Reshaping a minibinder against archaeal RNA polymerase subunit H

The target, DNA-directed RNA polymerase subunit H from Archaea: MSKQPEHNLVPKHEVLSEEESKKFFESTGLSPDQLPKINSNDAAIKAQKAEAGRVVKITRKSDVDGKSELVYYRVVPE

The starting binder, 82 residues long: GSRRFLVEVDKRENEIMLSIETNGMRVPLFPAYVKSISREYKEAVARRWAREVRRAGFTKVTEAMLLAAMENDDGRGYINIQ

A model of the two together, with the target as the first chain:
Amino acid sequence: MSKQPEHNLVPKHEVLSEEESKKFFESTGLSPDQLPKINSNDAAIKAQKAEAGRVVKITRKSDVDGKSELVYYRVVPE
Amino acid sequence: GSRRFLVEVDKRENEIMLSIETNGMRVPLFPAYVKSISREYKEAVARRWAREVRRAGFTKVTEAMLLAAMENDDGRGYINIQ
């Protein structure tokens, strides 16, 4: 894996499995249309070769203390 | 099931997060990172989020509702969206 040197810091992007993504939508009652999108060719997830419909869990570390984490979600569009 | 938007203002991180609460779960969706937690930056975030949530089908949520949710003393505001 390579991290792009031209970026300062890129939050961690975890492409959830097909099963985990399905469970996410079932448990939340949300549809893919209701999540913000991230393209499968985005530099942060390109190497993971995400299929449409996969949820992407994004974890960003605190700019203040470098320890606390913020998690948020995207979906790979059709 | 009932659904609510939750707006969390973190003055320490200069960060505002829009999440949806559904089925007892909090699902963070839209982070916003600002230079400061000021009225001007809150207004800009609320304007952007109003467009995003309407695009996602939550058409009853307005800029004014989002901005009001950012103004709570404890940094947490709710918007009912059923």
């Amino acid at each position: 894996m390579s991290k792009q040197p031209e970026h300062n810091l890129v939050p961690k992007h975890e492409v959830l499995s097909e099963e985990e993504s399905k469970k996410f939508f079932e448990s939340t009652g949300l549809s893919p249309d209701q999540l913000p999108k991230i393209n499968s060719n985005d530099a942060a997830i390109k190497a993971q070769k995400a299929e449409a419909g996969r949820v992407v869990k994004i974890t960003r570390k605190s700019d203040v203390d470098g320890k606390s984490e913020l998690v948020y979600y995207r979906v790979v569009p059709e | 099931g009932s659904r609510r938007f939750l707006v969390e203002v973190d003055k320490r991180e200069n960060e505002i997060m829009l999440s949806i609460e559904t089925n007892g779960m909090r699902v963070p969706l839209f982070p916003a990172y600002v230079k400061s937690i000021s009225r001007e930056y809150k207004e800009a975030v609320a304007r952007r989020w109003a467009r995003e949530v309407r695009r996602a089908g939550f058409t009853k949520v307005t800029e004014a509702m989002l901005l009001a949710a950012m103004e709570n003393d404890d940094g947490r505001g709710y918007i009912n969206i059923q």

On the target, the site takes in helical F24, S27, T28 and Q34, loop residues L30 and P36, strand residues R60 and L70 to R74, and a loop bearing S62, V64 and D65. The binder meets it mainly with its second and third strands. Every structure and every effect on binding here comes from computation, not experiment. Swaps always name binder residues.

1. Would you expect N14L with Y33E to loosen the binder's hold on the target? Prediction: no, the pair tightens it. Position 14, in the second strand, makes no steady contact either way. In the third strand, Y33 lay against target R60 and L70, whereas E33 forms a salt bridge with R60. Binder E15 now does too, while binder L29 loses a backbone hydrogen bond to target R74. Charge pairing may explain the gain, though neither swap is tested alone. Both carry forward.

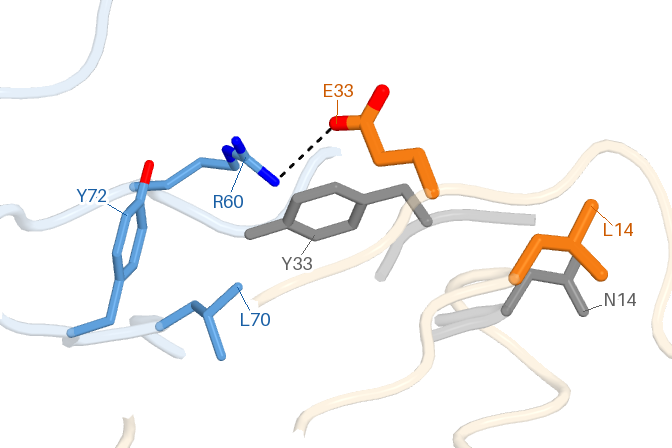
Y33E and N14L with target R60, L70 and Y72; in close-ups, old side chains are gray, new ones orange and target residues blue. Here and below, any dashes link polar atoms that lie close in one sampled model; the text follows the consensus of the predictions, so the two can differ.

2. Would E13L make the binder better? Prediction: probably not; it looks far worse. Binder loop residue E13 hydrogen-bonds to target S62 and touches V64, but sits near the like charge of D65. Leucine removes both the charge and the hydrogen-bonding group. The candidate has no reliable bound arrangement, leaving the cause uncertain.

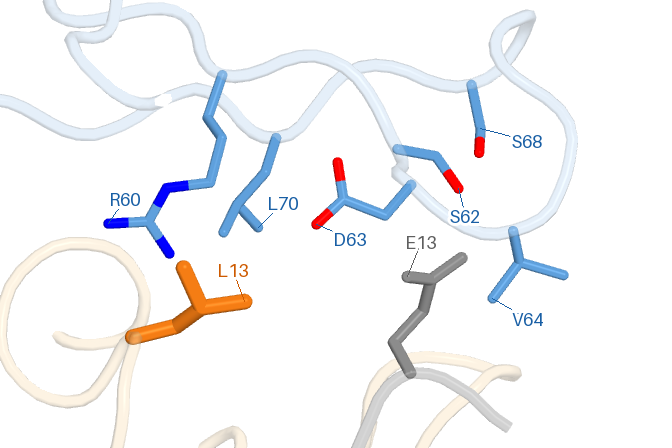
E13L laid onto the earlier design's pose, near target S62, V64 and S68.

3. Does the V27H and P28W variant outperform the running best at binding? Prediction: no, it underperforms badly. In the third strand, V27 nestles against target F24, T28 and L30, while P28 lies along target V71 to Y73 and shares a backbone hydrogen bond with Y73. The candidate cannot be placed with confidence. Polar histidine or bulky tryptophan could each disturb this close fit.

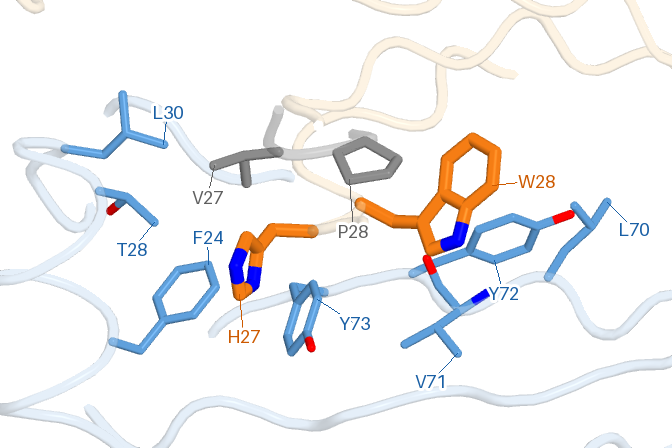
V27H and P28W with target F24, T28, L30, Y72 and Y73.

4. Would the F30L variant bind less well than the running best? Prediction: yes, much less well. F30, also in the third strand, rests on target P36, and with leucine no trustworthy complex emerges. Aromatic rings stack well on proline, so greasiness alone may be insufficient here.

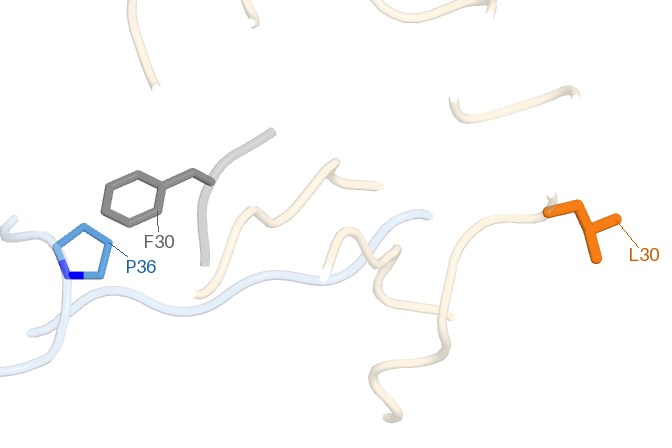
F30L laid onto the earlier design's pose, beside target P36.

5. Would you expect R3H to loosen the hold? Prediction: yes, it loosens. From a binder loop, R3 hydrogen-bonds to the backbone of target G29; the shorter histidine bonds to target Q34 instead. Binder L29 regains its bond to target R74 and binder E33 leans on target R60, yet the candidate falls behind. Arginine's reach or charge may matter.

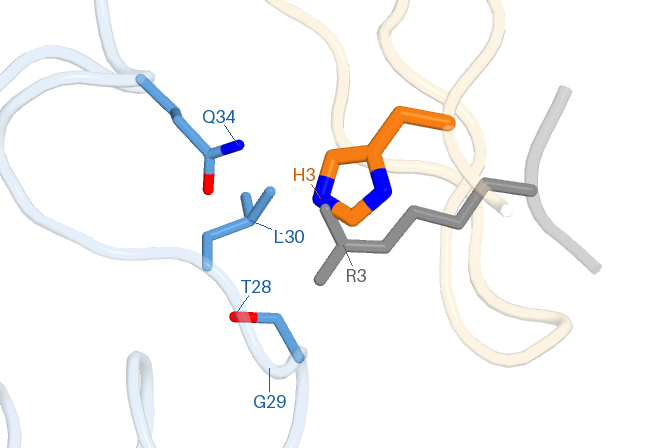
R3H with target G29 and Q34.

6. Would A56M make the binder better? Prediction: probably, yes. In the binder's first helix, A56 touches only target Q34, while methionine extends across Q34, L35 and P36. Covering more of this partly hydrophobic surface plausibly helps. Target R74 also gains a hydrogen bond from the backbone of binder L29 and a contact with binder F30. M56 joins the running best.

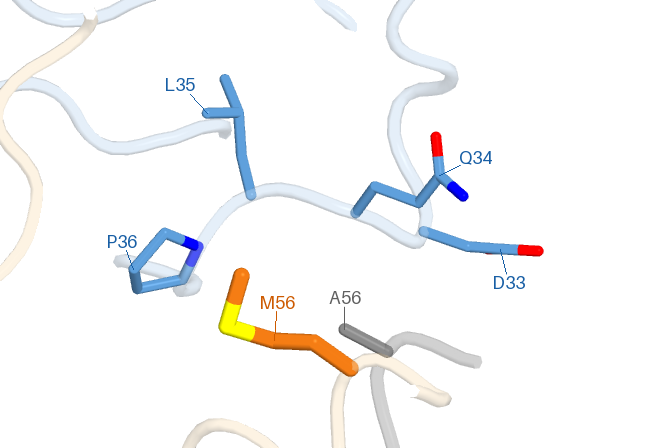
A56M with target Q34, L35 and P36.

7. Does the M25T and P31S variant outperform the running best? Prediction: no, it underperforms by a wide margin. Both positions lie in the third strand, M25 against target S27 and T28, and P31 against target Y72. The replacements are more polar and may cover these surfaces poorly, but without a dependable pose, neither can be singled out.

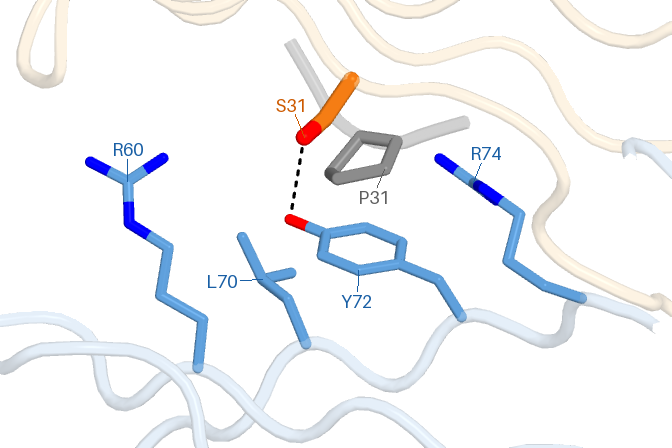
P31S with target R60, L70, Y72 and R74.

8. Would the E13N variant bind less well than the running best? Prediction: no, about as well. Asparagine keeps the hydrogen bond to target S62, touches V64 and brings no charge near D65. Position 13 apparently needs no negative charge, but removing it earns nothing here, so E13 stays.

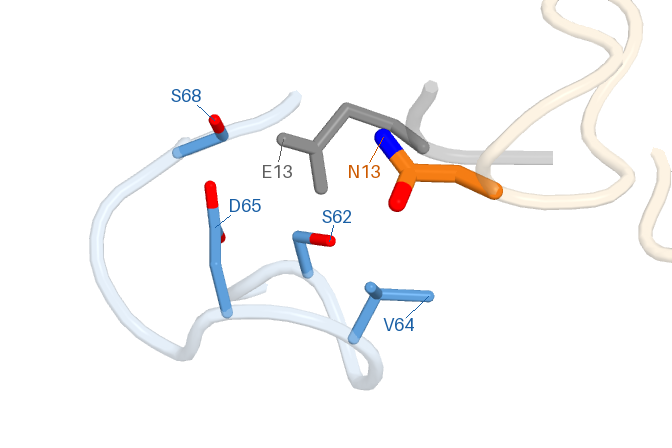
E13N with target S62, V64 and D65.

9. Would you expect E13L with M65K to loosen the hold? Prediction: yes, it loosens sharply. Leucine again cannot supply the hydrogen bond to target S62, and binder M65, in the second helix, had no steady target contact to lose. The candidate's placement is unreliable, and the two effects cannot be separated.

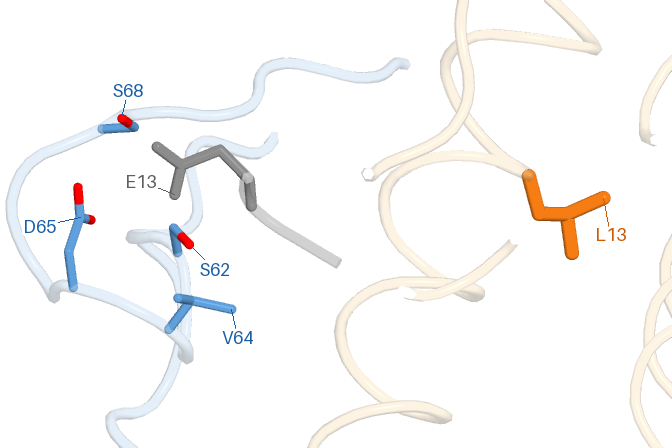
E13L laid onto the earlier design's pose, near target S62, V64 and D65.

10. Would L29V with P31Y make the binder better? Prediction: probably not; it looks far worse. V29 still touches target P36 but lacks L29's backbone hydrogen bond to target R74, and binder F30 loses R74 too. Y31 keeps proline's contact with target Y72, adds L70 and hydrogen-bonds to R60. Either swap might shift the third strand, at a cost the new contacts do not repay.

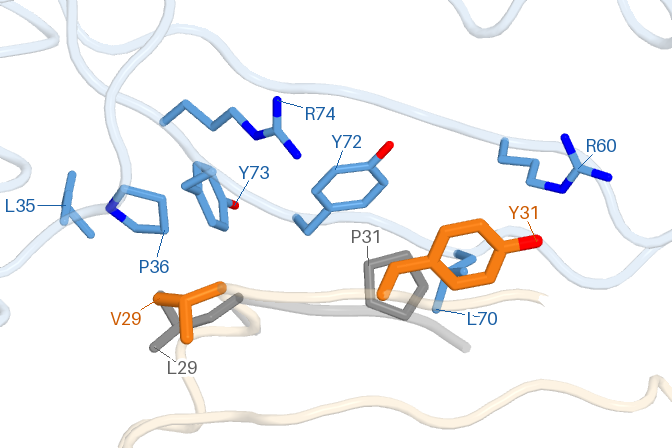
L29V and P31Y with target P36, R60, L70, Y72 and R74.

11. Does the E13L variant, without M65K, outperform the running best? Prediction: no, it underperforms severely. Where E13 hydrogen-bonded to target S62, leucine again yields no credible complex. In this background, with M56 present, E13L alone is enough to cause the drop.

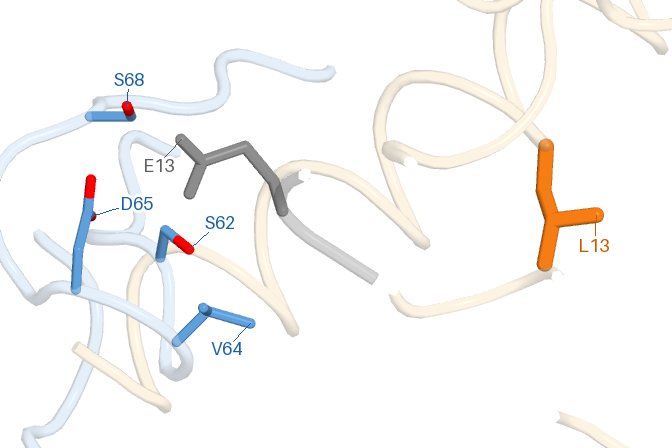
E13L laid onto the earlier design's pose, with target S62, V64, D65 and S68.

12. Would the I20L variant bind less well than the running best? Prediction: yes, less well. Both side chains touch target L30 from the second strand, so the contacts do not explain the loss. Isoleucine, branched close to the backbone, may simply suit a strand better.

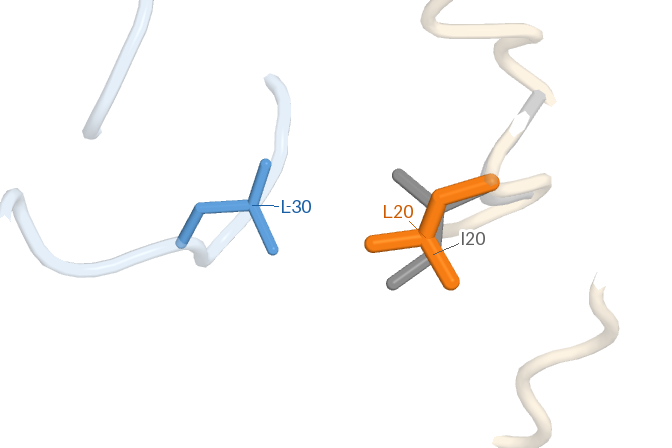
I20L beside target L30.

13. Would you expect N23T to loosen the hold? Prediction: yes, it loosens. In the loop between the second and third strands, N23 hydrogen-bonds to the backbone of target S27 and T28. Threonine makes no lasting contact, and binder T22 stops packing against T28. Asparagine's amide probably reaches backbone atoms that the shorter threonine cannot.

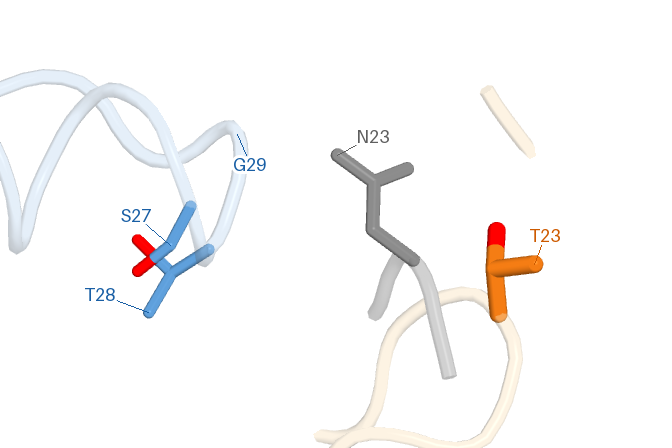
N23T with target S27, T28 and G29.

14. Would T22D make the binder better? Prediction: probably not; it looks much worse. T22, in the second strand, hydrogen-bonds to the backbone of target T28 and nestles against T28 and L30. Aspartate does neither. Binder N23 also loses both backbone bonds, and binder M25 leaves target S27. A carboxylate cannot donate a hydrogen bond as threonine's hydroxyl can, which may unsettle the whole turn.

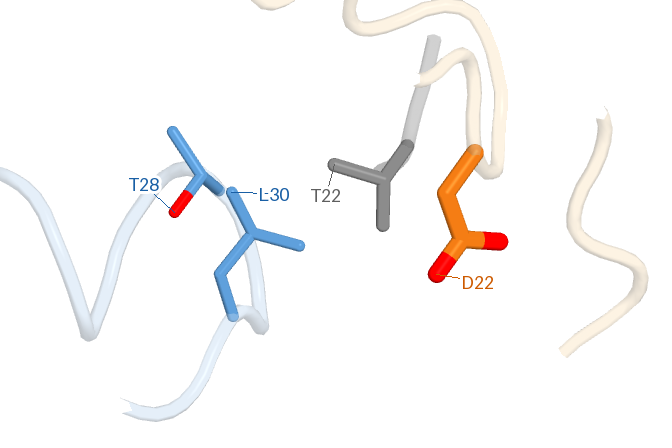
T22D with target T28 and L30.

15. Does the E15V and M56L variant outperform the running best? Prediction: yes, it outperforms. In the second strand, E15 gives up its salt bridge to target R60 for a valine that only grazes R60 and L70. L56 covers target Q34, L35 and P36 as methionine did, while binder F30 loses touch with target R74. The contacts offer no clear reason for the gain, and neither swap can claim it alone. Both carry forward.

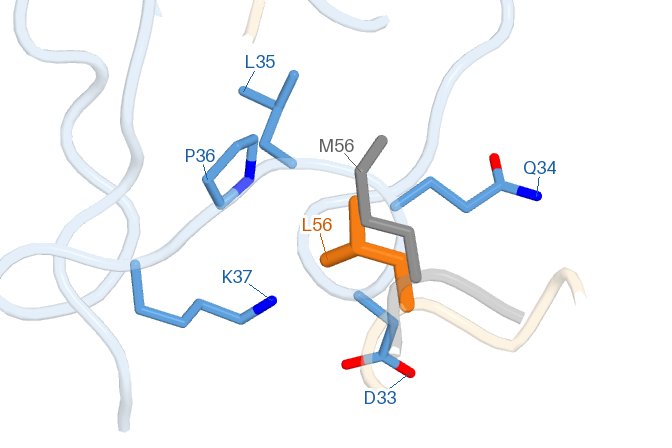
M56L with target Q34, L35 and P36.

16. Would the E13L variant now bind less well than the running best? Prediction: no, it would bind better. Leucine gives up the hydrogen bond to target S62, removes the charge near D65 and settles against V64 and S68, while binder M17 leaves target L70. The same swap fared badly before V15 and L56 arrived, so its value appears to depend on them; nearby V15 is the likelier influence, though that is untested. L13 is kept.

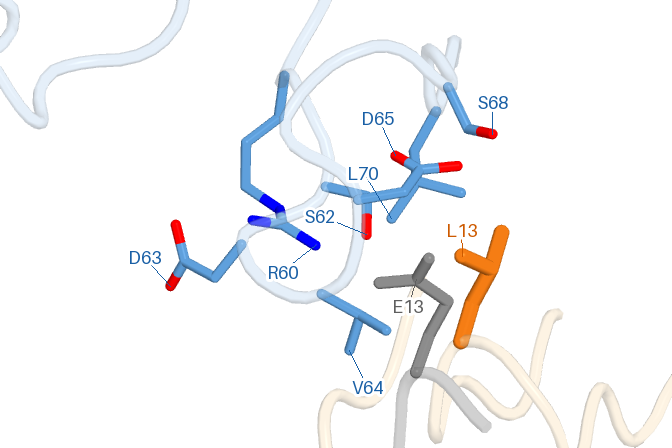
E13L with target S62, V64, D65 and S68.

17. Would you expect P31S alone to loosen the hold? Prediction: yes, it loosens. Serine trades proline's contact with target Y72 for a hydrogen bond to target R60. The tyrosine tried here also bonded to R60 in a losing candidate, which suggests that proline's compact ring and backbone restraint are worth more than that bond.

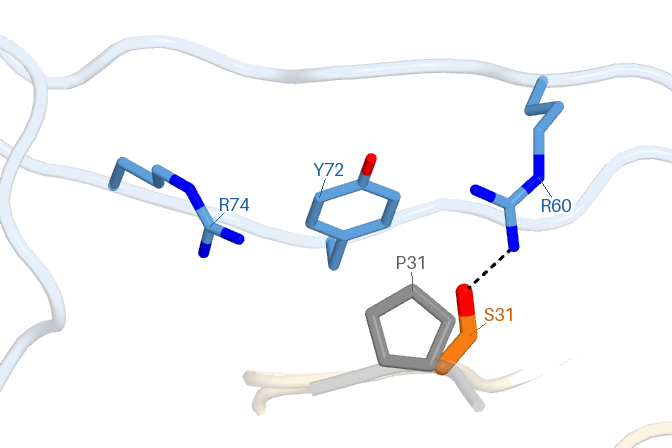
P31S with target R60, Y72 and R74.

The overall best is candidate 16, carrying E13L, N14L, E15V, Y33E and A56L. Its interface is confidently modelled, and it is predicted to bind far better than the starting design.

Its sequence: GSRRFLVEVDKRLLVIMLSIETNGMRVPLFPAEVKSISREYKEAVARRWAREVRRLGFTKVTEAMLLAAMENDDGRGYINIQ

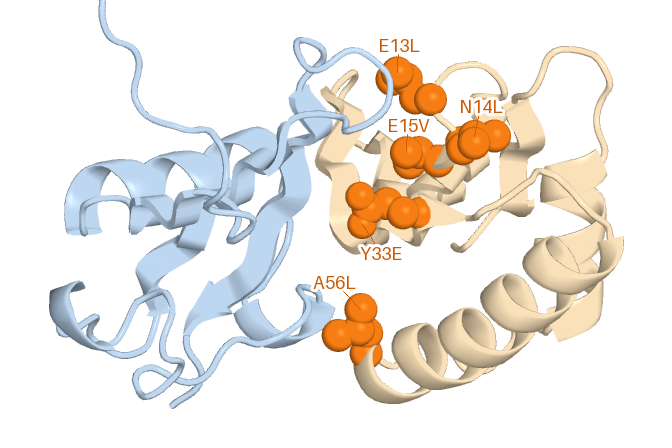
The final complex, with the target pale blue, the binder pale orange and side chains that differ from the start as orange spheres.

What does this target want from a binder? The predictions favor a closely fitted third strand: hydrophobic M25 and V27 against the target's F24 to L30 region, P28 and L29 making backbone bonds to target Y73 and R74, aromatic F30 on target P36, and P31 on target Y72. Several of these were changed only in pairs, so their individual importance is uncertain. The predictions also favor keeping binder R3, T22 and N23 to hydrogen-bond with the backbone of target S27 to G29, and I20 beside target L30.

The modelled gains come at the edges: a larger hydrophobic side chain at binder position 56 over target Q34 to P36, glutamate at 33 facing target R60 (introduced with L14), and leucine at 13 against target V64, but only once V15 and L56 are present. The predictions argue against aspartate at 22, histidine at 3, threonine at 23, leucine at 20 or 30, and replacing P31. They also caution against assuming that an added contact helps, or that a swap behaves alike in every background.